# Fitting a minibinder to a Haloarchaeobius ester cyclase

A tryptophan near the end of the chain was the most distinctive residue of this site on an ester cyclase from Haloarchaeobius. It sat on a helix beside leucines, valines and an aspartate, with strands and loops completing the surface. The binder was a helical protein of 90 residues. All structures and binding outcomes here were computed, and no affinity was measured in an experiment.

Target sequence: MPTLSPPAQTVRERREHACSLFESRWQTGQFDPDLVTEDYQACGLTTEPTDAAGEAAAVAAVHEAFPDLRTTVRAVVCEGDFVAVHFSATGTHERPIAGVSATGEQVRTGGMVLYAFEDGLVAESRTFLDVSSLLDVWDGIDSPST

Starting binder: DIKEKMRKLIRILQEAGFSFLDILQVILLFPELRRVFKARAQGGDPDADEKIEKVIEKLEKMFPNLDDEVKEEVLEMMKEIIEELKEKAR

The predicted pose of the binder on its target:
């Protein structure tokens, strides 16, 4: 007799898993290692892909620089082994990040994280940022008379 | 329009594979530069020229790994943005 495979992860379970991972990082600043594979990679946050510890450090730097960071999940799309989480975020730049001193600017952005699943866990995340909203910190720069 | 020029610059950097933190650094450095140019124009900061030089050096160092053609385009766009910031600060 062939061995029975364990039940596949449902679409609902995969969506909930991805939202939990997103929220733990971007809403609480925590990271649950039980949500990701042993060889997990995070892409798009740092210049090179990084592991779970490197991702936690990058996320912590964002939370430190923007202590009022607020993220909101706007949509979740699941297809096959992928879950895409569309989000919006706001925060005030109150502490240094990436060599830039605090500017006091209120920053708004949106983006998407694509989570790739492997055996019921996230093996890869890839972050895509909508920079158009970030440029609102530049409002008033084009004013010629003042 | 400086905002449109910056939007184009950022899209070039994204297409070249720049990360979230790299893009955030670019977005935040130019408002810092604007404040320093305004302080210089008002004559209230004796260290303004040194601060301007340090910010420009940081911006130029952010692009070491670009192809030469893309790097030239990015540097030219940066020069245009910087000159426009100087002009508006008067």

In the starting model, the binder's first helix lay against the target's Val131, Leu135 and Trp138. Its second helix began with backbone hydrogen bonds to target Gly44 and Leu45, then ran past Phe66, His93 and Val100. Each variant was built on the incumbent, the best design up to that point, and compared with it.

## Lys3 to Arg and Arg34 to Leu

Changing Lys3 to Arg and Arg34 to Leu left predicted binding unchanged. In the first helix, Lys3 had touched target Leu135 and formed salt bridges with Asp136 and Asp139; arginine kept only the Asp139 bridge. In the second, Leu34 rested on target Ile141 as arginine had, suggesting that this contact needed no charge. The starting design remained the incumbent.

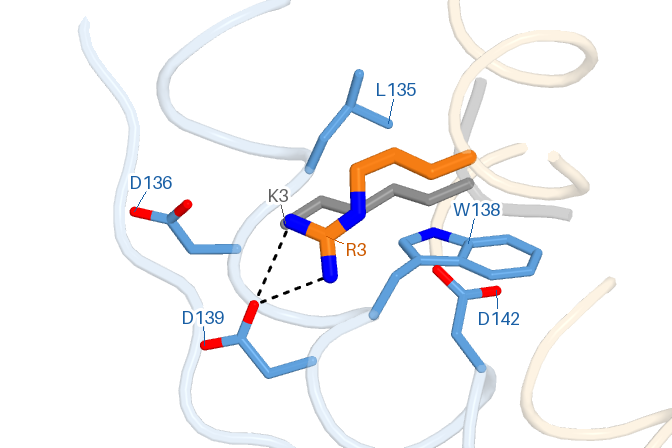
Binder Lys3 to Arg near target Leu135, Asp136 and Asp139, with the old side chain gray, the new one orange and target residues blue. Only one of the repeated predictions is pictured each time, with dashes for its possible hydrogen bonds; the description keeps to bonds found in a majority of the models.

## Met6 to Ala and Arg34 to Leu

Met6 to Ala, paired with Arg34 to Leu, was predicted to be tolerated but brought no gain. The short alanine in the first helix still touched target Trp138 but no longer reached Leu135, while Leu34 again met Ile141. Elsewhere, binder Gln14 lost its hydrogen bond, and Glu32 and Arg35 gained bonds to target Ser101 and Thr103. Losses and gains may have balanced, and neither substitution was kept.

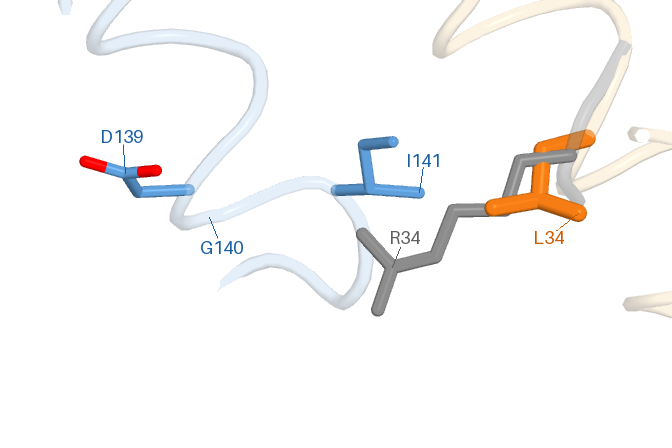
Binder Arg34 to Leu beside target Asp139, Gly140 and Ile141.

## Leu21 to Ala and Phe30 to Thr

Leu21 to Ala with Phe30 to Thr was expected to reduce affinity. Both lay in the second helix, where Leu21 had contacted target Ala58 and bonded backbone to backbone with Leu45, and Phe30 had leaned on Trp138. The variant could not be placed reliably on the target, so its contacts were unknown. Shrinking two hydrophobic side chains plausibly removed too much packing, though neither could be singled out. Both were discarded.

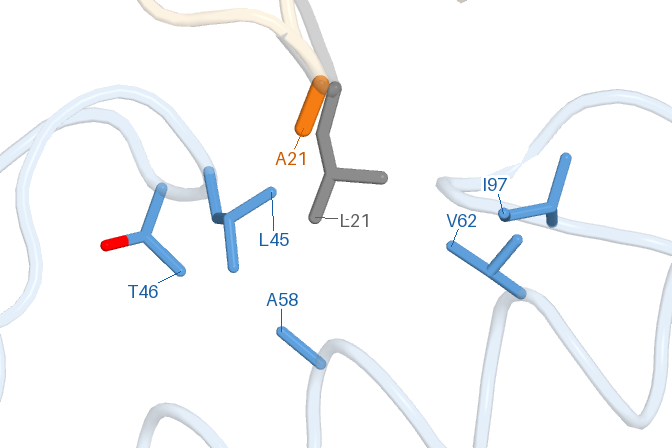
Binder Leu21 to Ala among target Leu45, Ala58, Val62 and Ile97.

## Asp22 to Glu and Ile27 to Val

With Asp22 to Glu and Ile27 to Val, predicted binding was improved. The longer glutamate kept the hydrogen bond to target Thr47 and also packed against that residue. Farther along the second helix, Val27 retained target Leu134 and traded Leu135 for side-chain contact with Val137 and Trp138. The smaller branched side chain may have fitted that helix better, but the two effects were not separated. This variant became the incumbent.

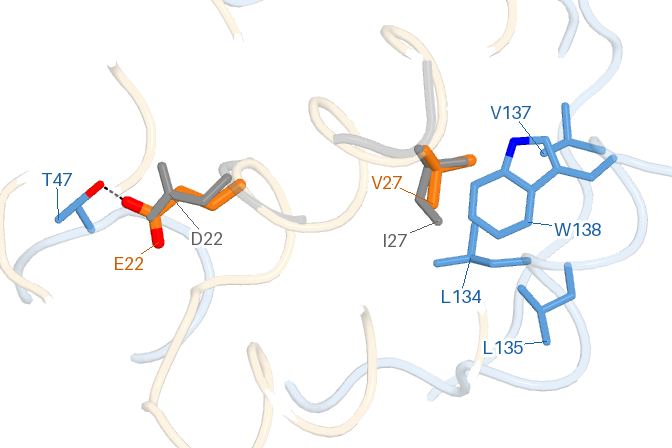
Binder Ile27 to Val and Asp22 to Glu, with target Thr47, Leu134, Val137 and Trp138.

## Met6 to Ile and Pro31 to Arg

Met6 to Ile together with Pro31 to Arg made no appreciable difference to predicted binding. Ile6 added target Leu135 to the existing Trp138 contact. Arg31, in the second helix, stayed on Trp138 while forming a salt bridge with target Glu105 and a hydrogen bond to the Gln106 backbone. However, binder Gln14 and Leu24 lost contacts, and burying charged groups costs hydration, either of which could have offset the additions. The incumbent stood.

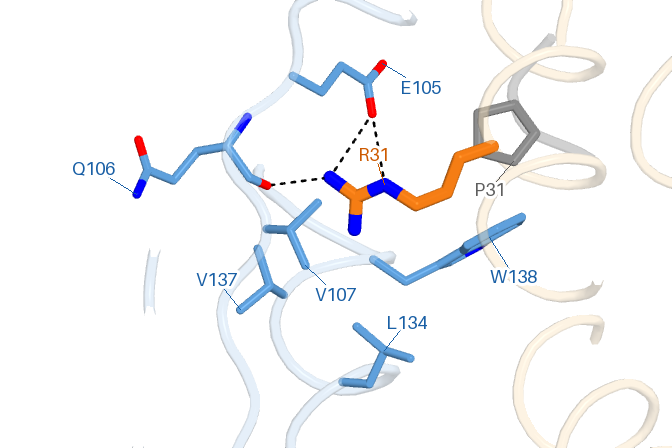
Binder Pro31 to Arg near target Glu105, Gln106 and Trp138.

## Leu29 to Arg and Lys38 to Arg

Leu29 to Arg and Lys38 to Arg were jointly favored by the calculation. Arg29 preserved leucine's packing on target Val100 and added a hydrogen bond to the Gly99 backbone. Arginine suits such a loop, offering a hydrocarbon stem and a tip that can reach exposed carbonyls. Position 38 exchanged contact with target Ser145 for a bond to the Ser143 backbone, and binder Glu32 gained bonds to Ser101, although some contacts elsewhere lapsed. Both arginines were carried forward.

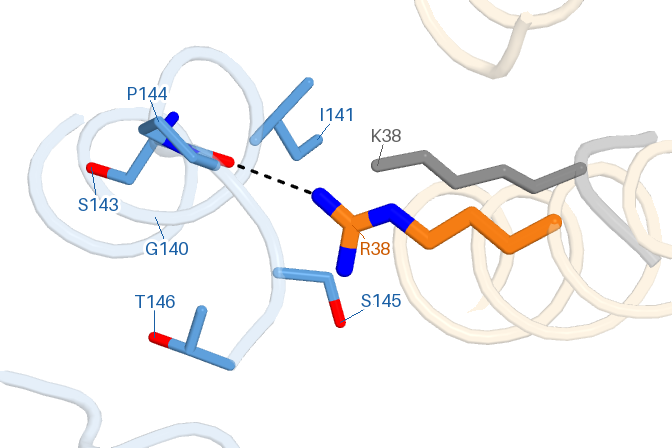
Binder Lys38 to Arg alongside target Ser143, Pro144 and Ser145.

## Gln14 to Glu, Ser19 to Thr and Leu21 to Ala

The combination of Gln14 to Glu, Ser19 to Thr and Leu21 to Ala was predicted to be severely damaging. Gln14, in the first helix, had bonded to the backbone of target Leu129 and touched Val131. Ser19, in the connecting loop, and Leu21 had both bonded to the target's Leu45 backbone. No dependable binding geometry emerged for the variant, and it was dropped. Both variants containing Ala21 had lost their placement, which cast suspicion on that substitution without isolating it.

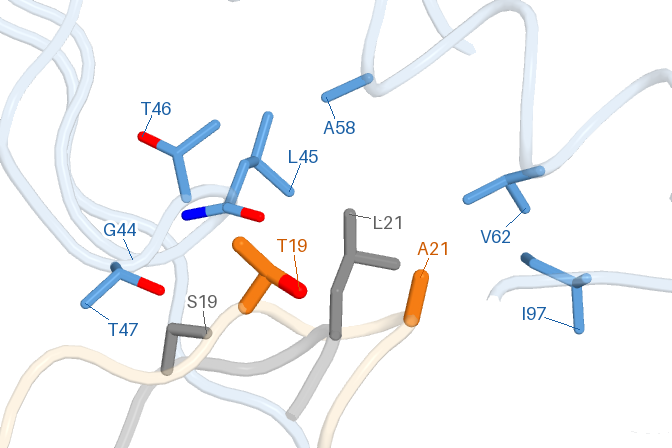
Binder Ser19 to Thr and Leu21 to Ala by target Gly44, Leu45, Thr46 and Thr47.

## Ile10 to Leu and Pro31 to Leu

Ile10 to Leu with Pro31 to Leu was expected to enhance affinity. Leu10 sat on target Val131, as isoleucine had. Leu31 kept proline's contacts with target Thr103 and Glu105 but exchanged Ile141 for Val137 and Trp138. Hydrophobic packing there may have helped, as may leucine's greater preference for helices at both positions. The pair passed into the new incumbent.

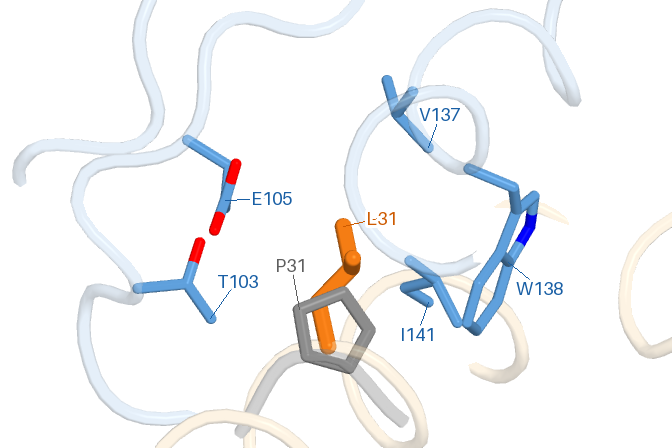
Binder Pro31 to Leu among target Thr103, Glu105, Val137 and Trp138.

## Ile2 to Val and Arg34 to Lys

After Ile2 to Val and Arg34 to Lys, predicted binding was essentially the same. Val2, near the binder's amino terminus, held target Trp138 but lost Ile141. Lys34 gave up arginine's salt bridge with target Glu105 and its Ile141 contact, only grazing Asp142 and Ser143. These peripheral interactions apparently contributed little. The variant was not adopted.

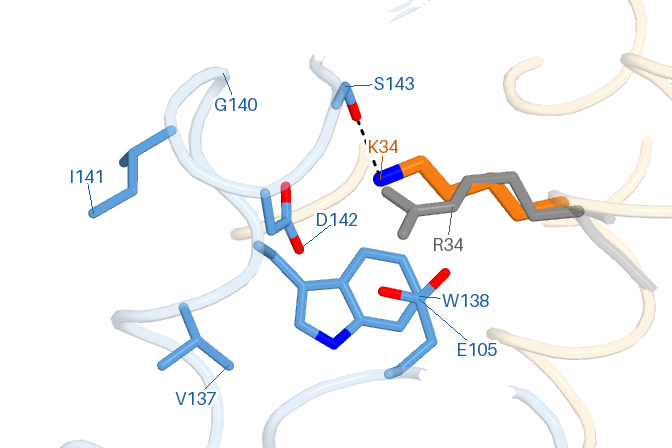
Binder Arg34 to Lys near target Glu105, Ile141, Asp142 and Ser143.

## Arg7 to Tyr

Arg7 to Tyr was predicted to be advantageous. From the first helix, arginine had touched only target Leu135, whereas tyrosine covered Val131, Ser132 and Leu135. Binder Leu28 also picked up target Val100. Since this was the sole substitution, the gain belonged to it, probably because a flat ring covered the largely nonpolar helix face better than a flexible, charged chain. Tyr7 joined the incumbent.

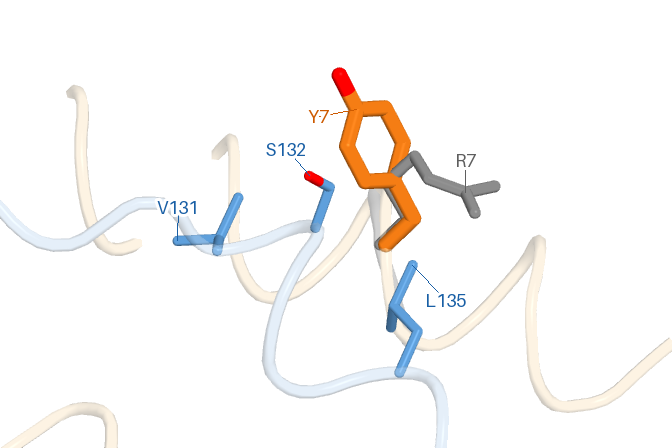
Binder Arg7 to Tyr against target Val131, Ser132 and Leu135.

## Phe20 to Leu and Leu24 to Val

Phe20 to Leu plus Leu24 to Val was disfavored by the calculation. At the start of the second helix, Phe20 had packed against target Leu45, Phe87, Thr127 and Leu129. Leucine preserved the backbone bond to Gly44 but fell short of Phe87 and Thr127. Val24 lost target Phe66 and merely brushed Leu129. The smaller side chains probably left this hydrophobic region underfilled, and neither was retained.

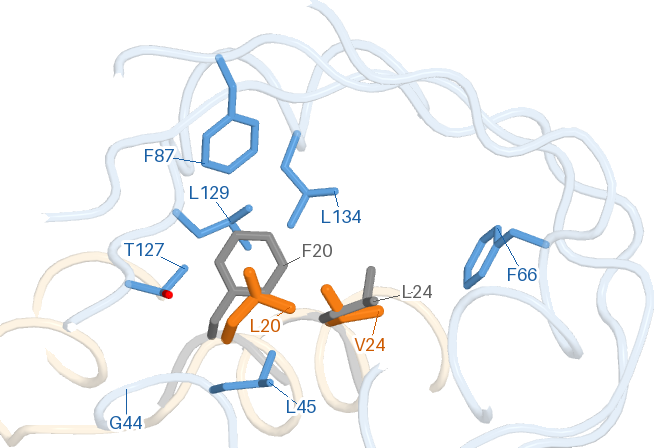
Binder Phe20 to Leu and Leu24 to Val, with target Leu45, Phe66, Phe87, Thr127 and Leu129.

## Glu22 to Gln

Glu22 to Gln alone was neutral for predicted binding. Glutamine still lay against target Thr47 but no longer formed the hydrogen bond. This suggested that neither that bond nor the negative charge was essential. The incumbent kept Glu22.

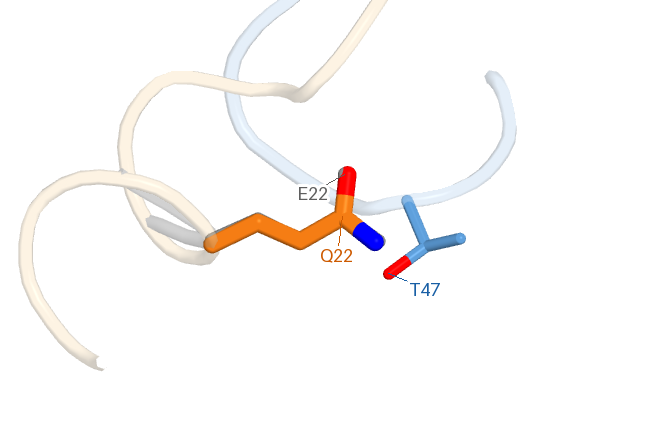
Binder Glu22 to Gln next to target Thr47.

## Gln14 to Asn, Gln25 to Ile and Arg35 to Lys

Gln14 to Asn, Gln25 to Ile and Arg35 to Lys together improved predicted binding. The shorter Asn14 stayed on target Val131 but lost the Leu129 backbone bond. Ile25, in the second helix, gave up a bond to the Ala98 backbone and packed on target Ile97 as well as Ala98. Lys35 bonded to the backbone of target Ala102 instead of Thr103, and binder Glu32 regained bonds to Ser101. Nonpolar contact with Ile97 was one plausible contributor, but credit could not be divided. All three were carried forward.

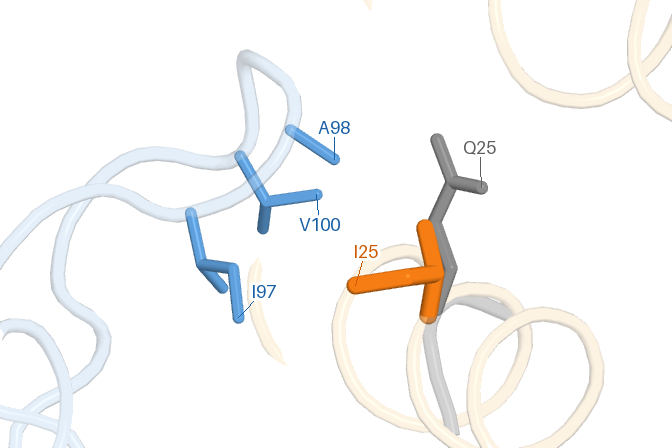
Binder Gln25 to Ile near target Ile97, Ala98 and Val100.

## Ile23 to Phe and Arg38 to Tyr

For Ile23 to Phe with Arg38 to Tyr, predicted binding was reduced. Phe23, in the second helix, touched target Leu129 just as isoleucine had, and neither residue at position 38 held a persistent target contact. Binder Asn14 lost Val131, but other residues gained contacts, so the interface offered no clear explanation. The incumbent was retained.

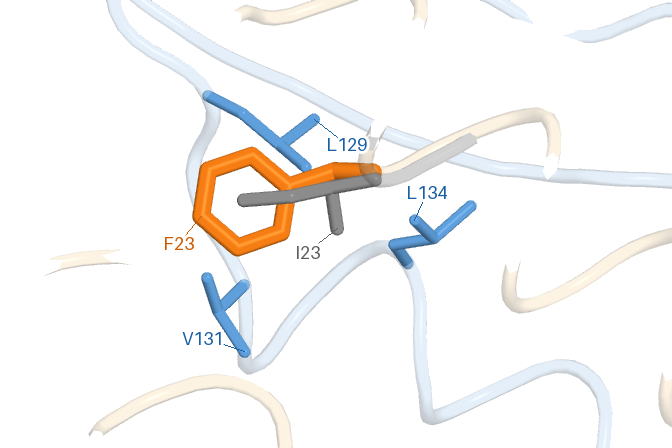
Binder Ile23 to Phe by target Leu129, Val131 and Leu134.

## Met6 to Ile, Leu24 to Val and Leu28 to Tyr

Met6 to Ile, Leu24 to Val and Leu28 to Tyr were together expected to reduce affinity sharply. Ile6 matched methionine's contacts, and Val24 packed on target Leu134, which leucine had only skimmed. Tyr28 retained target His93 but lost Phe66, while binder Ile25 lost Ile97. Because Ile6 had been tolerated earlier, suspicion fell on the second helix, where a bulky, hydroxyl-bearing ring or a helix-disfavoring valine may have disturbed the fit. The variant was set aside.

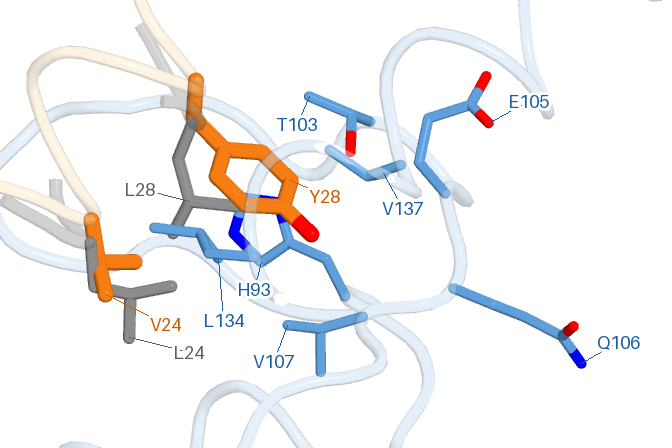
Binder Leu28 to Tyr and Leu24 to Val, with target His93, Val107 and Leu134.

## Lys3 to Arg, Glu22 to Phe and Ile25 to Arg

Lys3 to Arg, Glu22 to Phe and Ile25 to Arg were predicted to be tolerated, without net benefit. Arg3 added a salt bridge with target Asp136 and a bond to the Leu135 backbone. Phe22 lost Thr47 and found no lasting partner, and Arg25 moved from target Ile97 and Ala98 to Val100. Gains in the first helix may have offset losses in the second. The incumbent was unchanged.

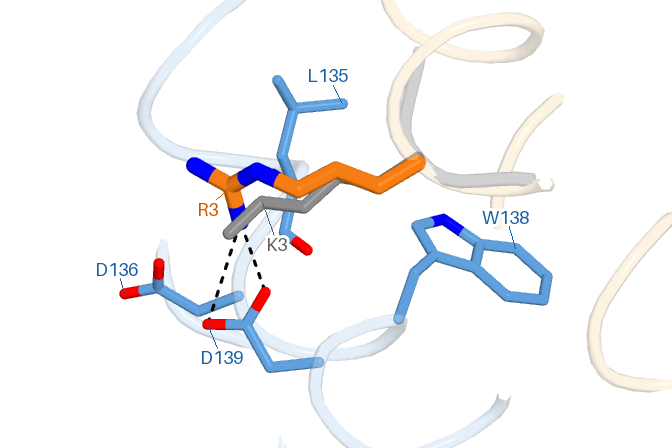
Binder Lys3 to Arg near target Leu135, Asp136 and Asp139.

## The final design

The best design overall was the incumbent established by the Asn14, Ile25 and Lys35 variant. It also carried Tyr7, Leu10, Glu22, Val27, Arg29, Leu31 and Arg38. Its predicted binding was far better than that of the starting design, and its interface was modelled with confidence.

Final binder: DIKEKMYKLLRILNEAGFSFLEILIVVLRFLELRKVFRARAQGGDPDADEKIEKVIEKLEKMFPNLDDEVKEEVLEMMKEIIEELKEKAR

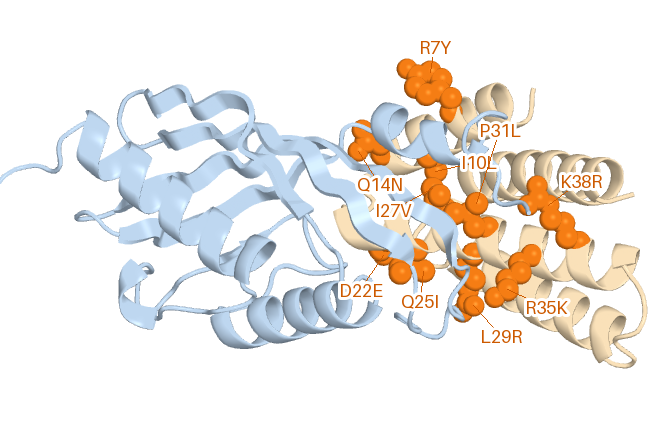
The final complex, with the target pale blue, the binder pale orange and side chains that differ from the start as orange spheres.

## What this target wants from a binder

The predictions favored nonpolar coverage of the target helix from Val131 to Trp138. Tyrosine at binder position 7 had the clearest support. Leu10, Val27 and Leu31 each arrived in a favored pair, and Ile2, Met6, Phe30 and Leu31 surrounded the target's tryptophan.

The calculations also favored preserving the start of the second helix, with backbone bonds to target Gly44 and Leu45, an aromatic ring at position 20 reaching Phe87, and leucines at 21 and 24. Along the target loop from Ile97 to Ala102, favored designs combined hydrophobic Ile25 with long polar side chains, Arg29, Glu32 and Lys35, that bonded to the backbone.

Binder positions 3, 6, 22 and 34 accepted alternatives, and additional salt bridges brought no evident predicted gain. The changes to avoid were smaller side chains at 20, 21, 24 and 30, and aromatic rings at 23 and 28, although each was disfavored only in combination with other substitutions.